Student: An arginine on one of the target's strands meets both a tyrosine and a glutamate of the binder. What are these proteins?

Tutor: The target is bacterial large ribosomal subunit protein bL17, and the binder is a nanobody. All structures and binding outcomes here are computed, and none has been measured.

Student: Here are the sequences, each numbered sequentially, without antibody numbering.

Target: MRHRKAGKKLSRNASHRRALLRNLVTELLRHGRIKTTLAKAKAMQSVAEKMITLGKRGDLHARRQALSFIQSKDMVHELFDTIAARYADRHGGYTRVLKLGQRQGDAAHIAIIELVEEK

Starting nanobody: QVQLVESGGGLVQPGRSLRLSCAASGYSISEYDMAWYRQAPGKQRELVASIELGEGTKYADSVKGRFTISRDNGKNTVYLQMNSLKPEDTAVYYCNVENLDYWGQGTQVTVSS

Here is the predicted structure of the unmutated complex.
């Protein structure tokens, strides 16, 4: 009888995916856009928008909360002092996902996620 | 700045093996999904293998059972073990951080009798 080690692996995968999403959000904020799988782009989108919402609040509690997730002082500084200001008059929709079709080799769905530019 | 340096390519006969290495600097591979791609002349770059942060792996159908991707976080290095090489595997092989558009210079693999 096969042991249910797959369930334990899925739990570890979920934990590791959360850590990867932290890194993906940090890189999105650093570069303004990234290319990844569609599933990862969709999963990170809500987290990225939460971070921008924290930057718009701007208070110390929000800054500490963002720092606990992003773990880069320079990127939290950039988020709060520069990135969030771009969206002062916008209520959500700070990011968009652009589908790029299927990757050669394994047919995985690929996408770009990017920060929406304000005029 | 992220740097990726591929090595281990060369000219080999069909049926032989090669092991490619991708040494990374400027970030820790233990925090990212990593991938190998290849590009033959006149063809689109294609995924060969990927390894997820949680150790899940994926392979292109054309290399399943022959190639194995792995990582050594202590050496900050990703490997591609390539067995039973075929002339169709001839290409420049690139290491890539999946969520960034960063590519190394590539390493040439030529499989020819």
């Amino acid at each position: 009888m096969r042991h249910r080690k797959a369930g334990k692996k899925l739990s570890r995968n979920a934990s590791h995916r959360r850590a990867l999403l932290r890194n993906l959000v940090t890189e999105l904020l650093r570069h303004g856009r990234i290319k990844t799988t569609l599933a990862k782009a969709k999963a990170m989108q809500s987290v990225a928008e939460k971070m921008i919402t924290l930057g718009k609040r701007g208070d110390l509690h929000a800054r500490r909360q963002a720092l606990s997730f992003i773990q880069s002082k320079d990127m939290v500084h950039e988020l709060f002092d520069t990135i969030a200001a771009r969206y002062a008059d916008r209520h959500g929709g700070y990011t968009r996902v652009l589908k790029l079709g299927q990757r050669q080799g394994d047919a995985a769905h690929i996408a770009i996620i990017e920060l929406v530019e304000e005029k | 700045q992220v740097q990726l340096v591929e090595s281990g390519g060369g000219l080999v006969q069909p049926g032989r093996s090669l092991r490619l290495s991708c040494a990374a600097s400027g970030y820790s591979i233990s925090e990212y999904d990593m991938a190998w791609y290849r590009q033959a002349p006149g063809k689109q770059r294609e995924l060969v293998a990927s390894i997820e942060l949680g150790e899940g792996t994926k392979y292109a159908d054309s290399v399943k059972g022959r190639f194995t991707i792995s990582r050594d976080n202590g050496k900050n290095t990703v490997y591609l073990q390539m067995n039973s090489l075929k002339p169709e595997d001839t290409a420049v092989y690139y290491c890539n951080v999946e969520n960034l558009d960063y590519w190394g210079q590539g390493t040439q693999v030529t499989v020819s009798s």

The first candidate combines Asp33→Gly in CDR1 and Leu53→Gly in CDR2. Asp33 forms a salt bridge with target Lys40, and Leu53 rests against target His16 and Leu20. Does this weaken predicted binding?

Tutor: Yes, greatly, and no reliable pose emerges. Losing both a charge and a nonpolar contact may be too much, though their shares are unknown. The starting design remains the parent, meaning the best so far.

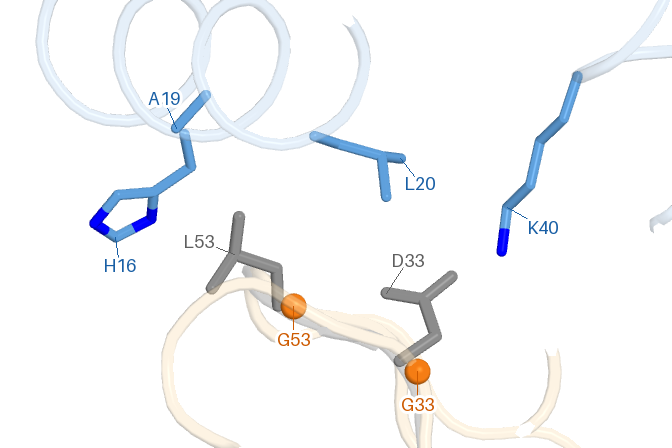
Leu53→Gly and Asp33→Gly near target His16, Leu20 and Lys40, with old side chains gray, new ones orange and target residues blue. The close-ups each come from a single predicted structure, whose polar contacts are dashed; the text goes by what most predictions agree on, which may be fewer bonds.

Student: Take Leu53→Ile, at that same helix contact, with Tyr102→Leu in CDR3, where tyrosine grazes target His31. Does this variant gain or lose affinity?

Tutor: It loses predicted affinity. Ile53 still meets target His16 and Leu20, while Leu102 makes no lasting contact. Altered shape at either position could be responsible.

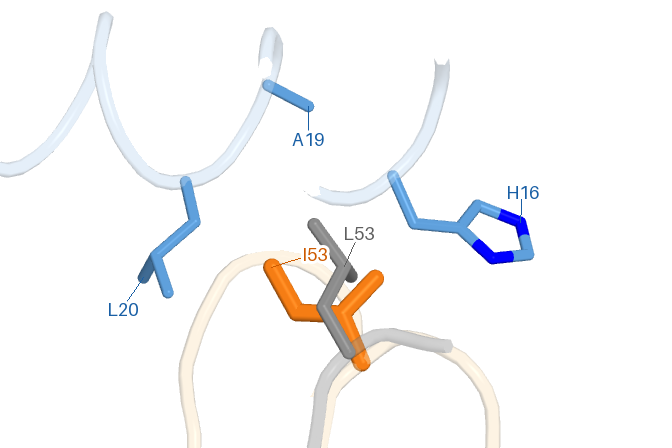
Leu53→Ile beside target His16, Ala19 and Leu20.

Student: Is Asp33→Pro with Tyr102→Lys neutral? The old residues bridge to target Lys40 and brush target His31, respectively.

Tutor: No, it's predicted to be very detrimental, with no dependable pose. Proline removes an acid and constrains the backbone, while lysine adds positive charge against a basic target. Either might hurt.

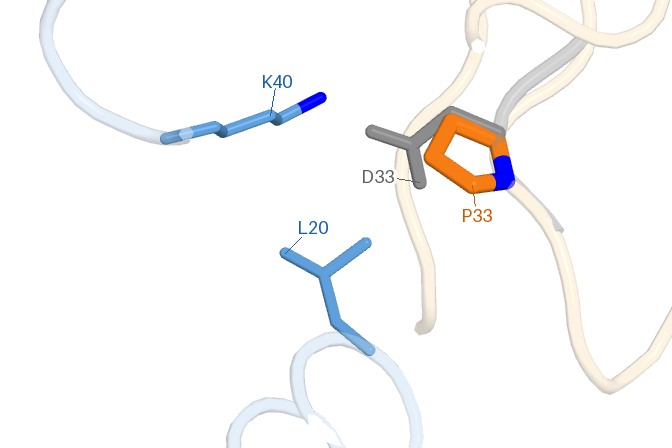
Asp33→Pro near target Leu20 and Lys40.

Student: Glu98 in CDR3 pairs with target Lys40 and Arg103. Does Glu98→Val weaken binding?

Tutor: Yes, sharply in the prediction, and the pose becomes uncertain. Valine cannot pair with either charge, so this parent probably depends on that acid.

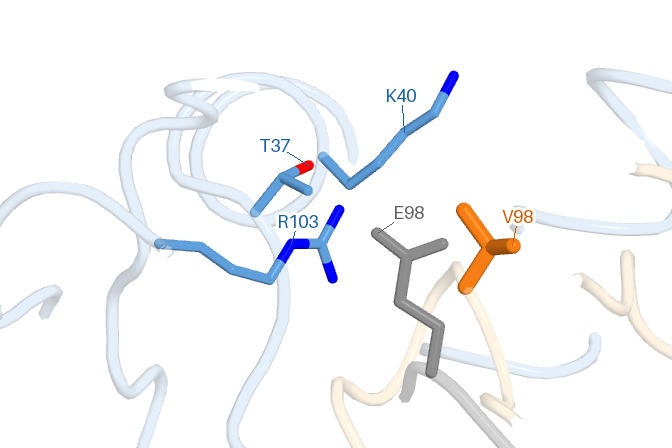
Glu98→Val among target Thr37, Lys40 and Arg103.

Student: Asp33→Glu lengthens the acid bridging to target Lys40. Is affinity gained or lost?

Tutor: Neither; predicted affinity is about conserved. The bridge survives, suggesting either length works here, although binder Lys58 now approaches the like-charged target Arg103. The parent stays.

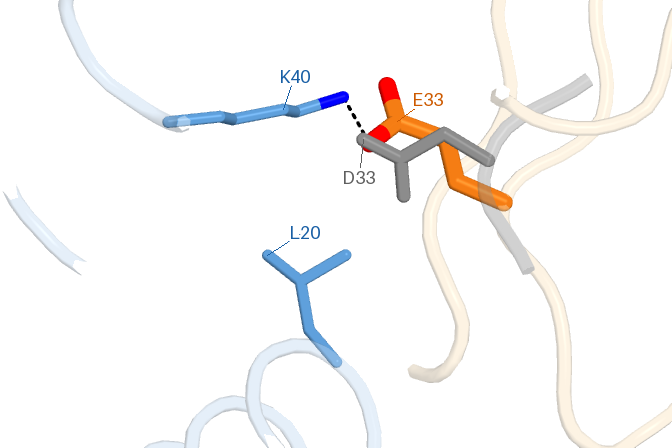
Asp33→Glu near target Leu20 and Lys40.

Student: In CDR3, Asn99 leans on target Leu24, and Leu100 skims target Glu27 and Lys35. Is Asn99→Ile with Leu100→Glu neutral?

Tutor: No, it's computed to be strongly detrimental, leaving no trustworthy pose. The new acid might repel target Glu27, or isoleucine might fit poorly; the pair cannot tell us which.

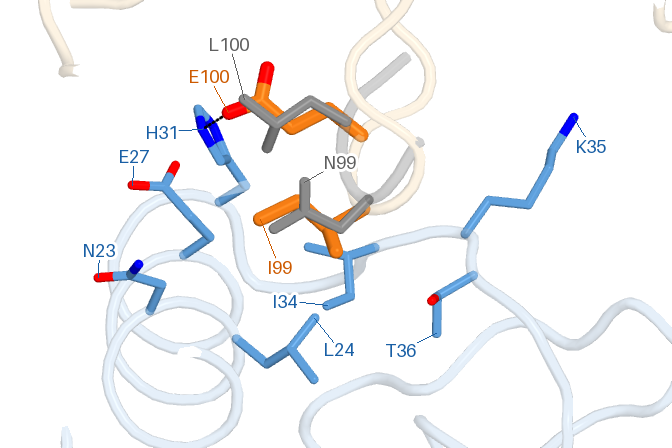
Asn99→Ile and Leu100→Glu near target Leu24, Glu27 and Lys35.

Student: Ser50 in CDR2 has no consistent target contact. Does Ser50→Glu weaken binding?

Tutor: No, it strengthens predicted binding greatly. Glu50 bridges to target Lys40, and binder Glu31 gains a bridge to target Arg22, though binder Lys58 nears target Arg103. The longer, acidic side chain apparently reaches positive charge that serine leaves unused. This becomes the parent.

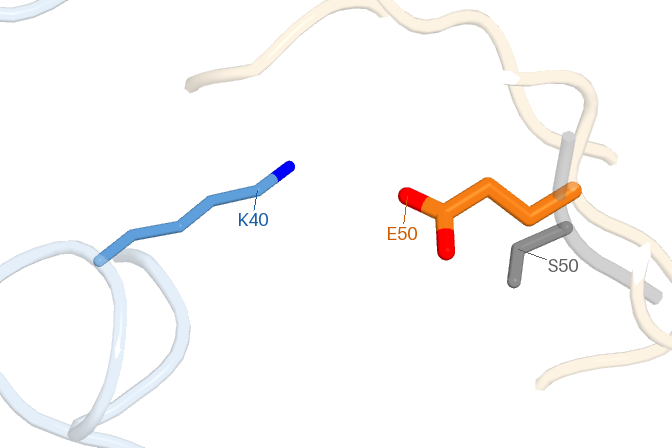
Ser50→Glu beside target Lys40.

Student: Leu53 now sits against target His16 and Ala19, and Gly54 hardly reaches His16. With Leu53→Tyr and Gly54→Leu, does affinity rise or fall?

Tutor: It rises in the model, and the pose shifts. Tyr53 lies against target Asn23, while Leu54 covers target His16 and Ala19 and hydrogen-bonds to His16 through its backbone. Binder Tyr32 moves from target Asn23 to Glu27, and binder Glu50 gains a bridge to Arg103. The Glu31 bridge goes, as does binder Tyr37's hydrogen bond to Arg103. Fuller coverage of the helix may explain the gain, and both substitutions carry forward.

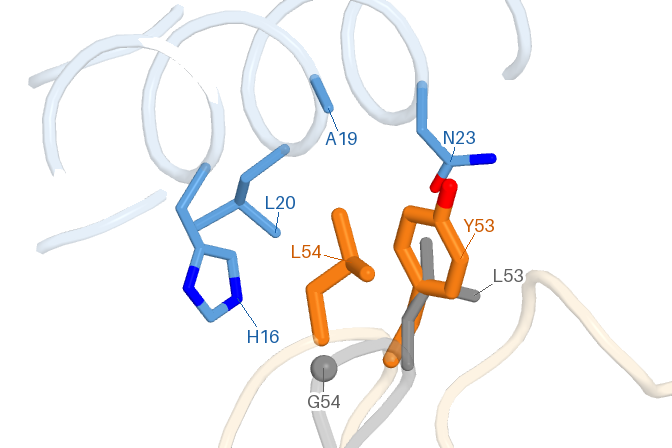
Leu53→Tyr and Gly54→Leu along target His16, Ala19 and Asn23, with the old binder laid onto the new pose.

Student: Here Glu98 contacts target Lys35 and bridges to Arg103, while Leu100 rests on target His31. Is Glu98→Ser with Leu100→Ile neutral?

Tutor: Yes, roughly neutral as predicted, so the parent stays. Ser98 loses the bridge and only grazes Lys35; Ile100 keeps the His31 contact. Perhaps binder Glu50, now paired with Arg103, makes this acid less necessary than before, though serine may also be easier to accommodate than valine.

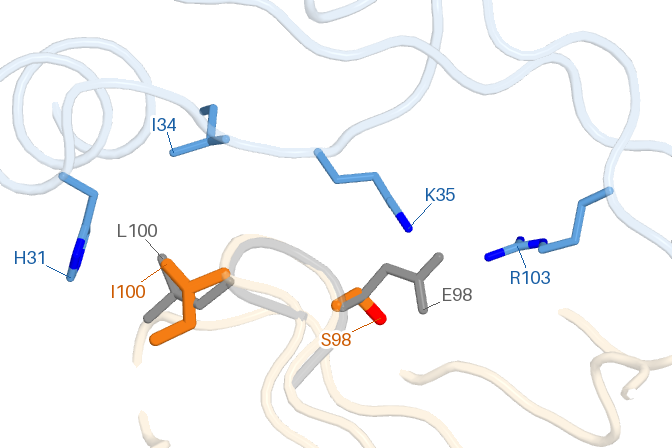
Glu98→Ser and Leu100→Ile near target His31, Lys35 and Arg103.

Student: Does Leu54→Ile with Leu100→Ile weaken binding? The first leucine holds target His16 and Ala19, the second target His31.

Tutor: Yes, it is predicted to. Ile54 meets His16 and target Leu20 but loses the backbone hydrogen bond, while Ile100 retains its contact. That suggests branching near the backbone suits position 54 poorly, although it isn't tested alone.

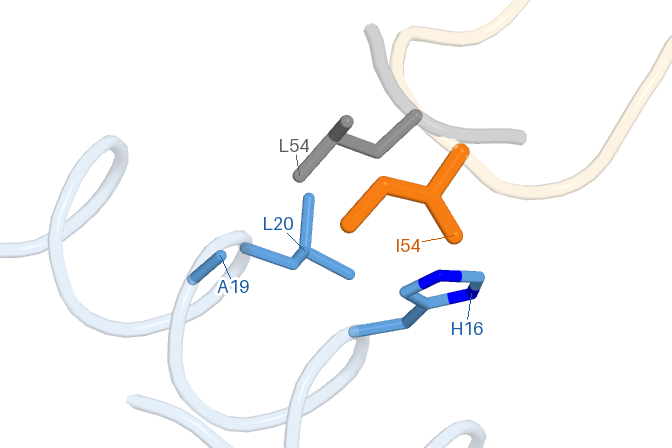
Leu54→Ile beside target His16, Ala19 and Leu20.

Student: In CDR1, Tyr27 has no regular target contact, and Glu31's backbone hydrogen-bonds to target Asn23. Does Tyr27→Met with Glu31→Ser gain or lose affinity?

Tutor: It gains predicted affinity and becomes the parent. Ser31 keeps the backbone bond, Met27 makes no stable contact, and binder Tyr32 adds a hydrogen bond to target His31. The loop may settle better, but neither substitution can be credited alone.

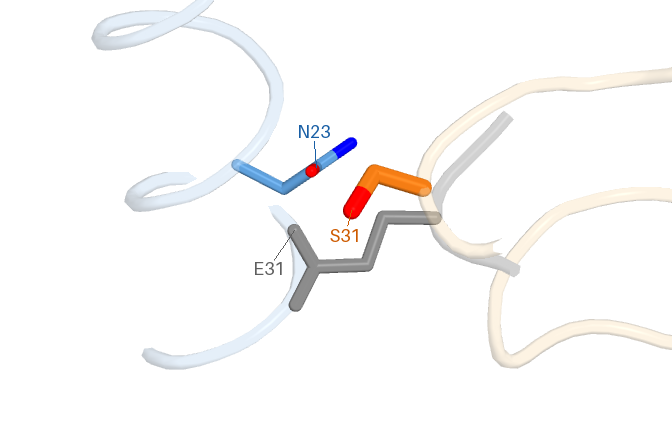
Glu31→Ser beside target Asn23.

Student: Asn99 now hydrogen-bonds to the backbone of target Lys35 through both backbone and side chain. Is Asn99→Ile neutral by itself?

Tutor: No, it's detrimental in the prediction. Ile99 keeps the backbone pairing and touches target Glu27 and Lys35, but cannot make the side-chain bond. Binder Asp33 regains its bridge, yet Tyr32 loses its bond to target His31 and Glu98 its Lys35 contact. A polar amide seems better suited to this strand edge.

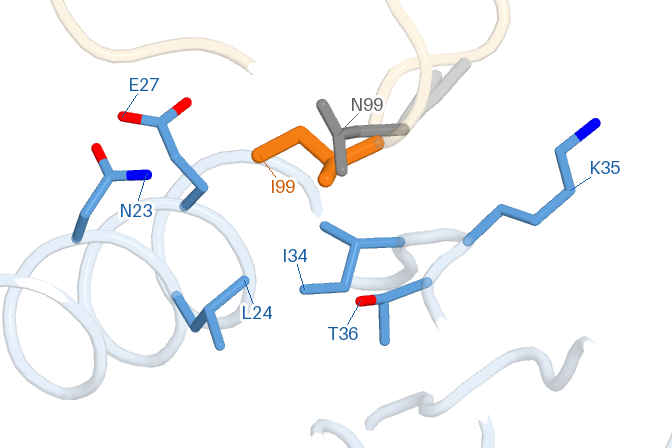
Asn99→Ile near target Glu27, Ile34 and Lys35.

Student: Tyr53 lies on target Asn23, and Lys58 in CDR2 sits near target Arg103. Does Tyr53→Leu with Lys58→Thr weaken binding?

Tutor: Yes, the model says it does. Leu53 still meets Asn23, and Thr58 trades the like-charge approach for contact with target Asp106. Binder Asp33 bridges to target Lys40 as binder Glu55 lets go, and Glu98 leaves target Lys35. Those losses, or the missing ring, may outweigh any relief from repulsion.

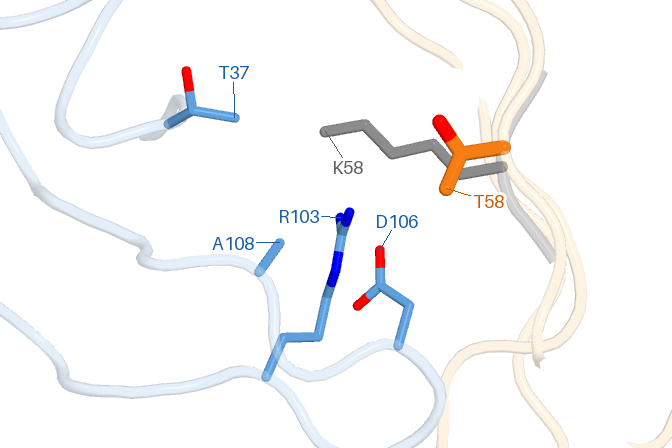
Lys58→Thr near target Arg103 and Asp106.

Student: In this parent, Asp33 only brushes target Thr36 and Lys40, and Leu100 sits on target His31. Does Asp33→Glu with Leu100→Phe gain or lose affinity?

Tutor: It loses a great deal of predicted affinity, despite new contacts. Glu33 bonds to Thr36 and Lys40, Phe100 adds target Ile34, and binder Gln44 hydrogen-bonds to target Gln104. But three binder contacts vanish: Tyr32 to His31, Leu54 to Ala19 and Glu55 to Lys40. Extra bulk may displace the loops. Glu33 was tolerated in a different parent, so phenylalanine cannot take all the blame.

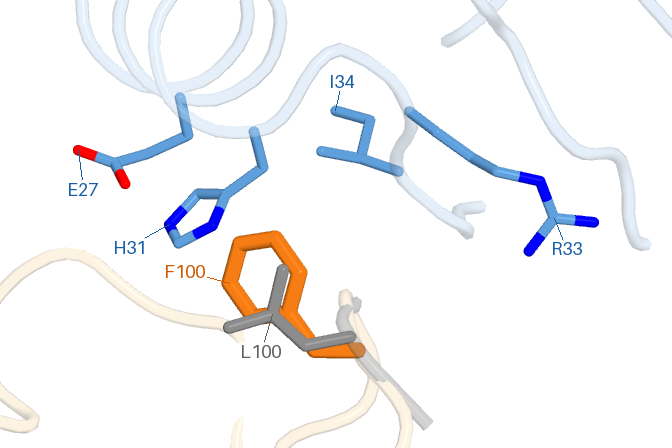
Leu100→Phe near target His31 and Ile34.

Student: Is Asp33→Trp neutral, given that same light contact with target Thr36 and Lys40?

Tutor: No, it's predicted to be highly detrimental. Trp33 rests on Thr36, and binder Gln44 again bonds to target Gln104. The contacts don't explain the drop; crowding or lost negative charge is plausible.

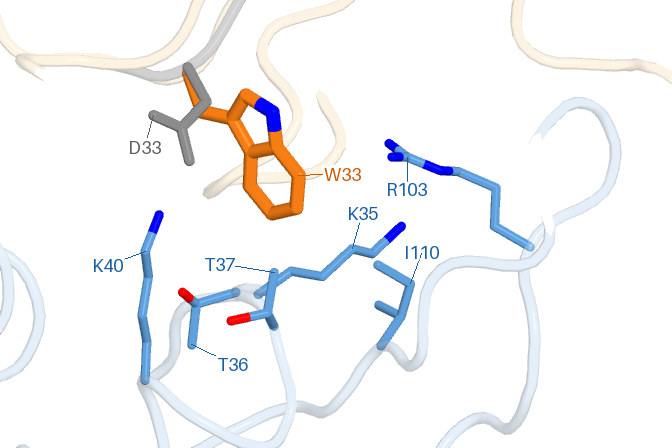
Asp33→Trp near target Thr36, Lys40 and Arg103.

Student: Tyr59 in CDR2 grazes target Asp106. Does Tyr59→Phe weaken binding?

Tutor: No, predicted binding looks unaffected, and the parent stays. Phe59 is equally peripheral, so the hydroxyl seems dispensable. A new backbone bond from binder Asp61 to target Gly105 brings no clear benefit.

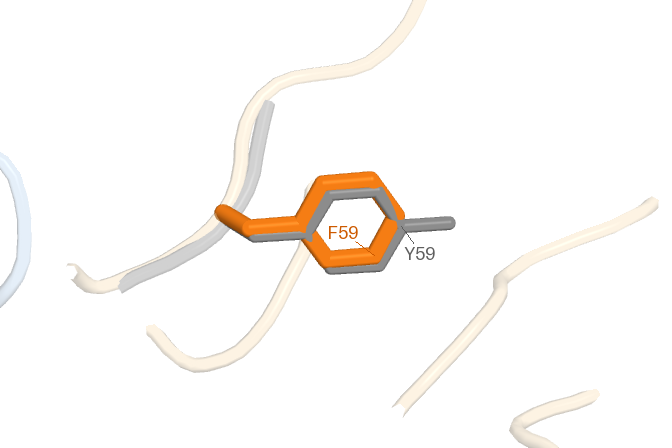
Tyr59→Phe, with no target residue close enough to be drawn.

Student: Which design comes out best?

Tutor: The one carrying Tyr27→Met, Glu31→Ser, Ser50→Glu, Leu53→Tyr and Gly54→Leu. It has a confidently modelled interface and is predicted to bind far better than the start.

Final nanobody: QVQLVESGGGLVQPGRSLRLSCAASGMSISSYDMAWYRQAPGKQRELVAEIEYLEGTKYADSVKGRFTISRDNGKNTVYLQMNSLKPEDTAVYYCNVENLDYWGQGTQVTVSS

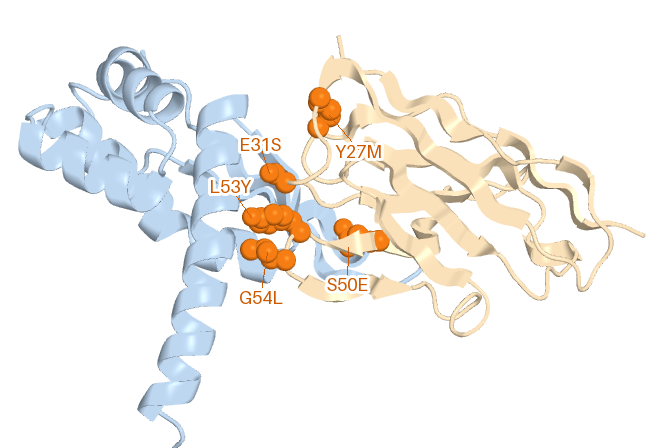
The whole final complex, target pale blue and binder pale orange, with side chains that differ from the start as orange spheres.

Student: So what does this target want from a binder?

Tutor: The predictions favor acids facing its basic residues: binder Glu50 and Glu98 at Arg103, Glu52 and Glu55 at Lys40, and Asp101 at Lys35. Glu50 is the clearest single gain, while the need for Glu98 seems to depend on its surroundings.

Along the target's helix, they favor binder Leu54 over His16 and Ala19, Tyr53 on Asn23, and Tyr32 hydrogen-bonding to Glu27 and His31. Binder Asn99 supplies an amide for the Lys35 backbone, and position 100 suits a medium aliphatic side chain. Framework Tyr37, Gln44, Glu46, Leu47 and Ala60, never varied, cover the target from Arg103 to Asp106.

They disfavor isoleucine at binder position 99 and tryptophan at 33, where a small acid is safest. They also caution, from paired substitutions only, against isoleucine at 54 and phenylalanine or glutamate at 100, and against adding contacts at the expense of existing ones.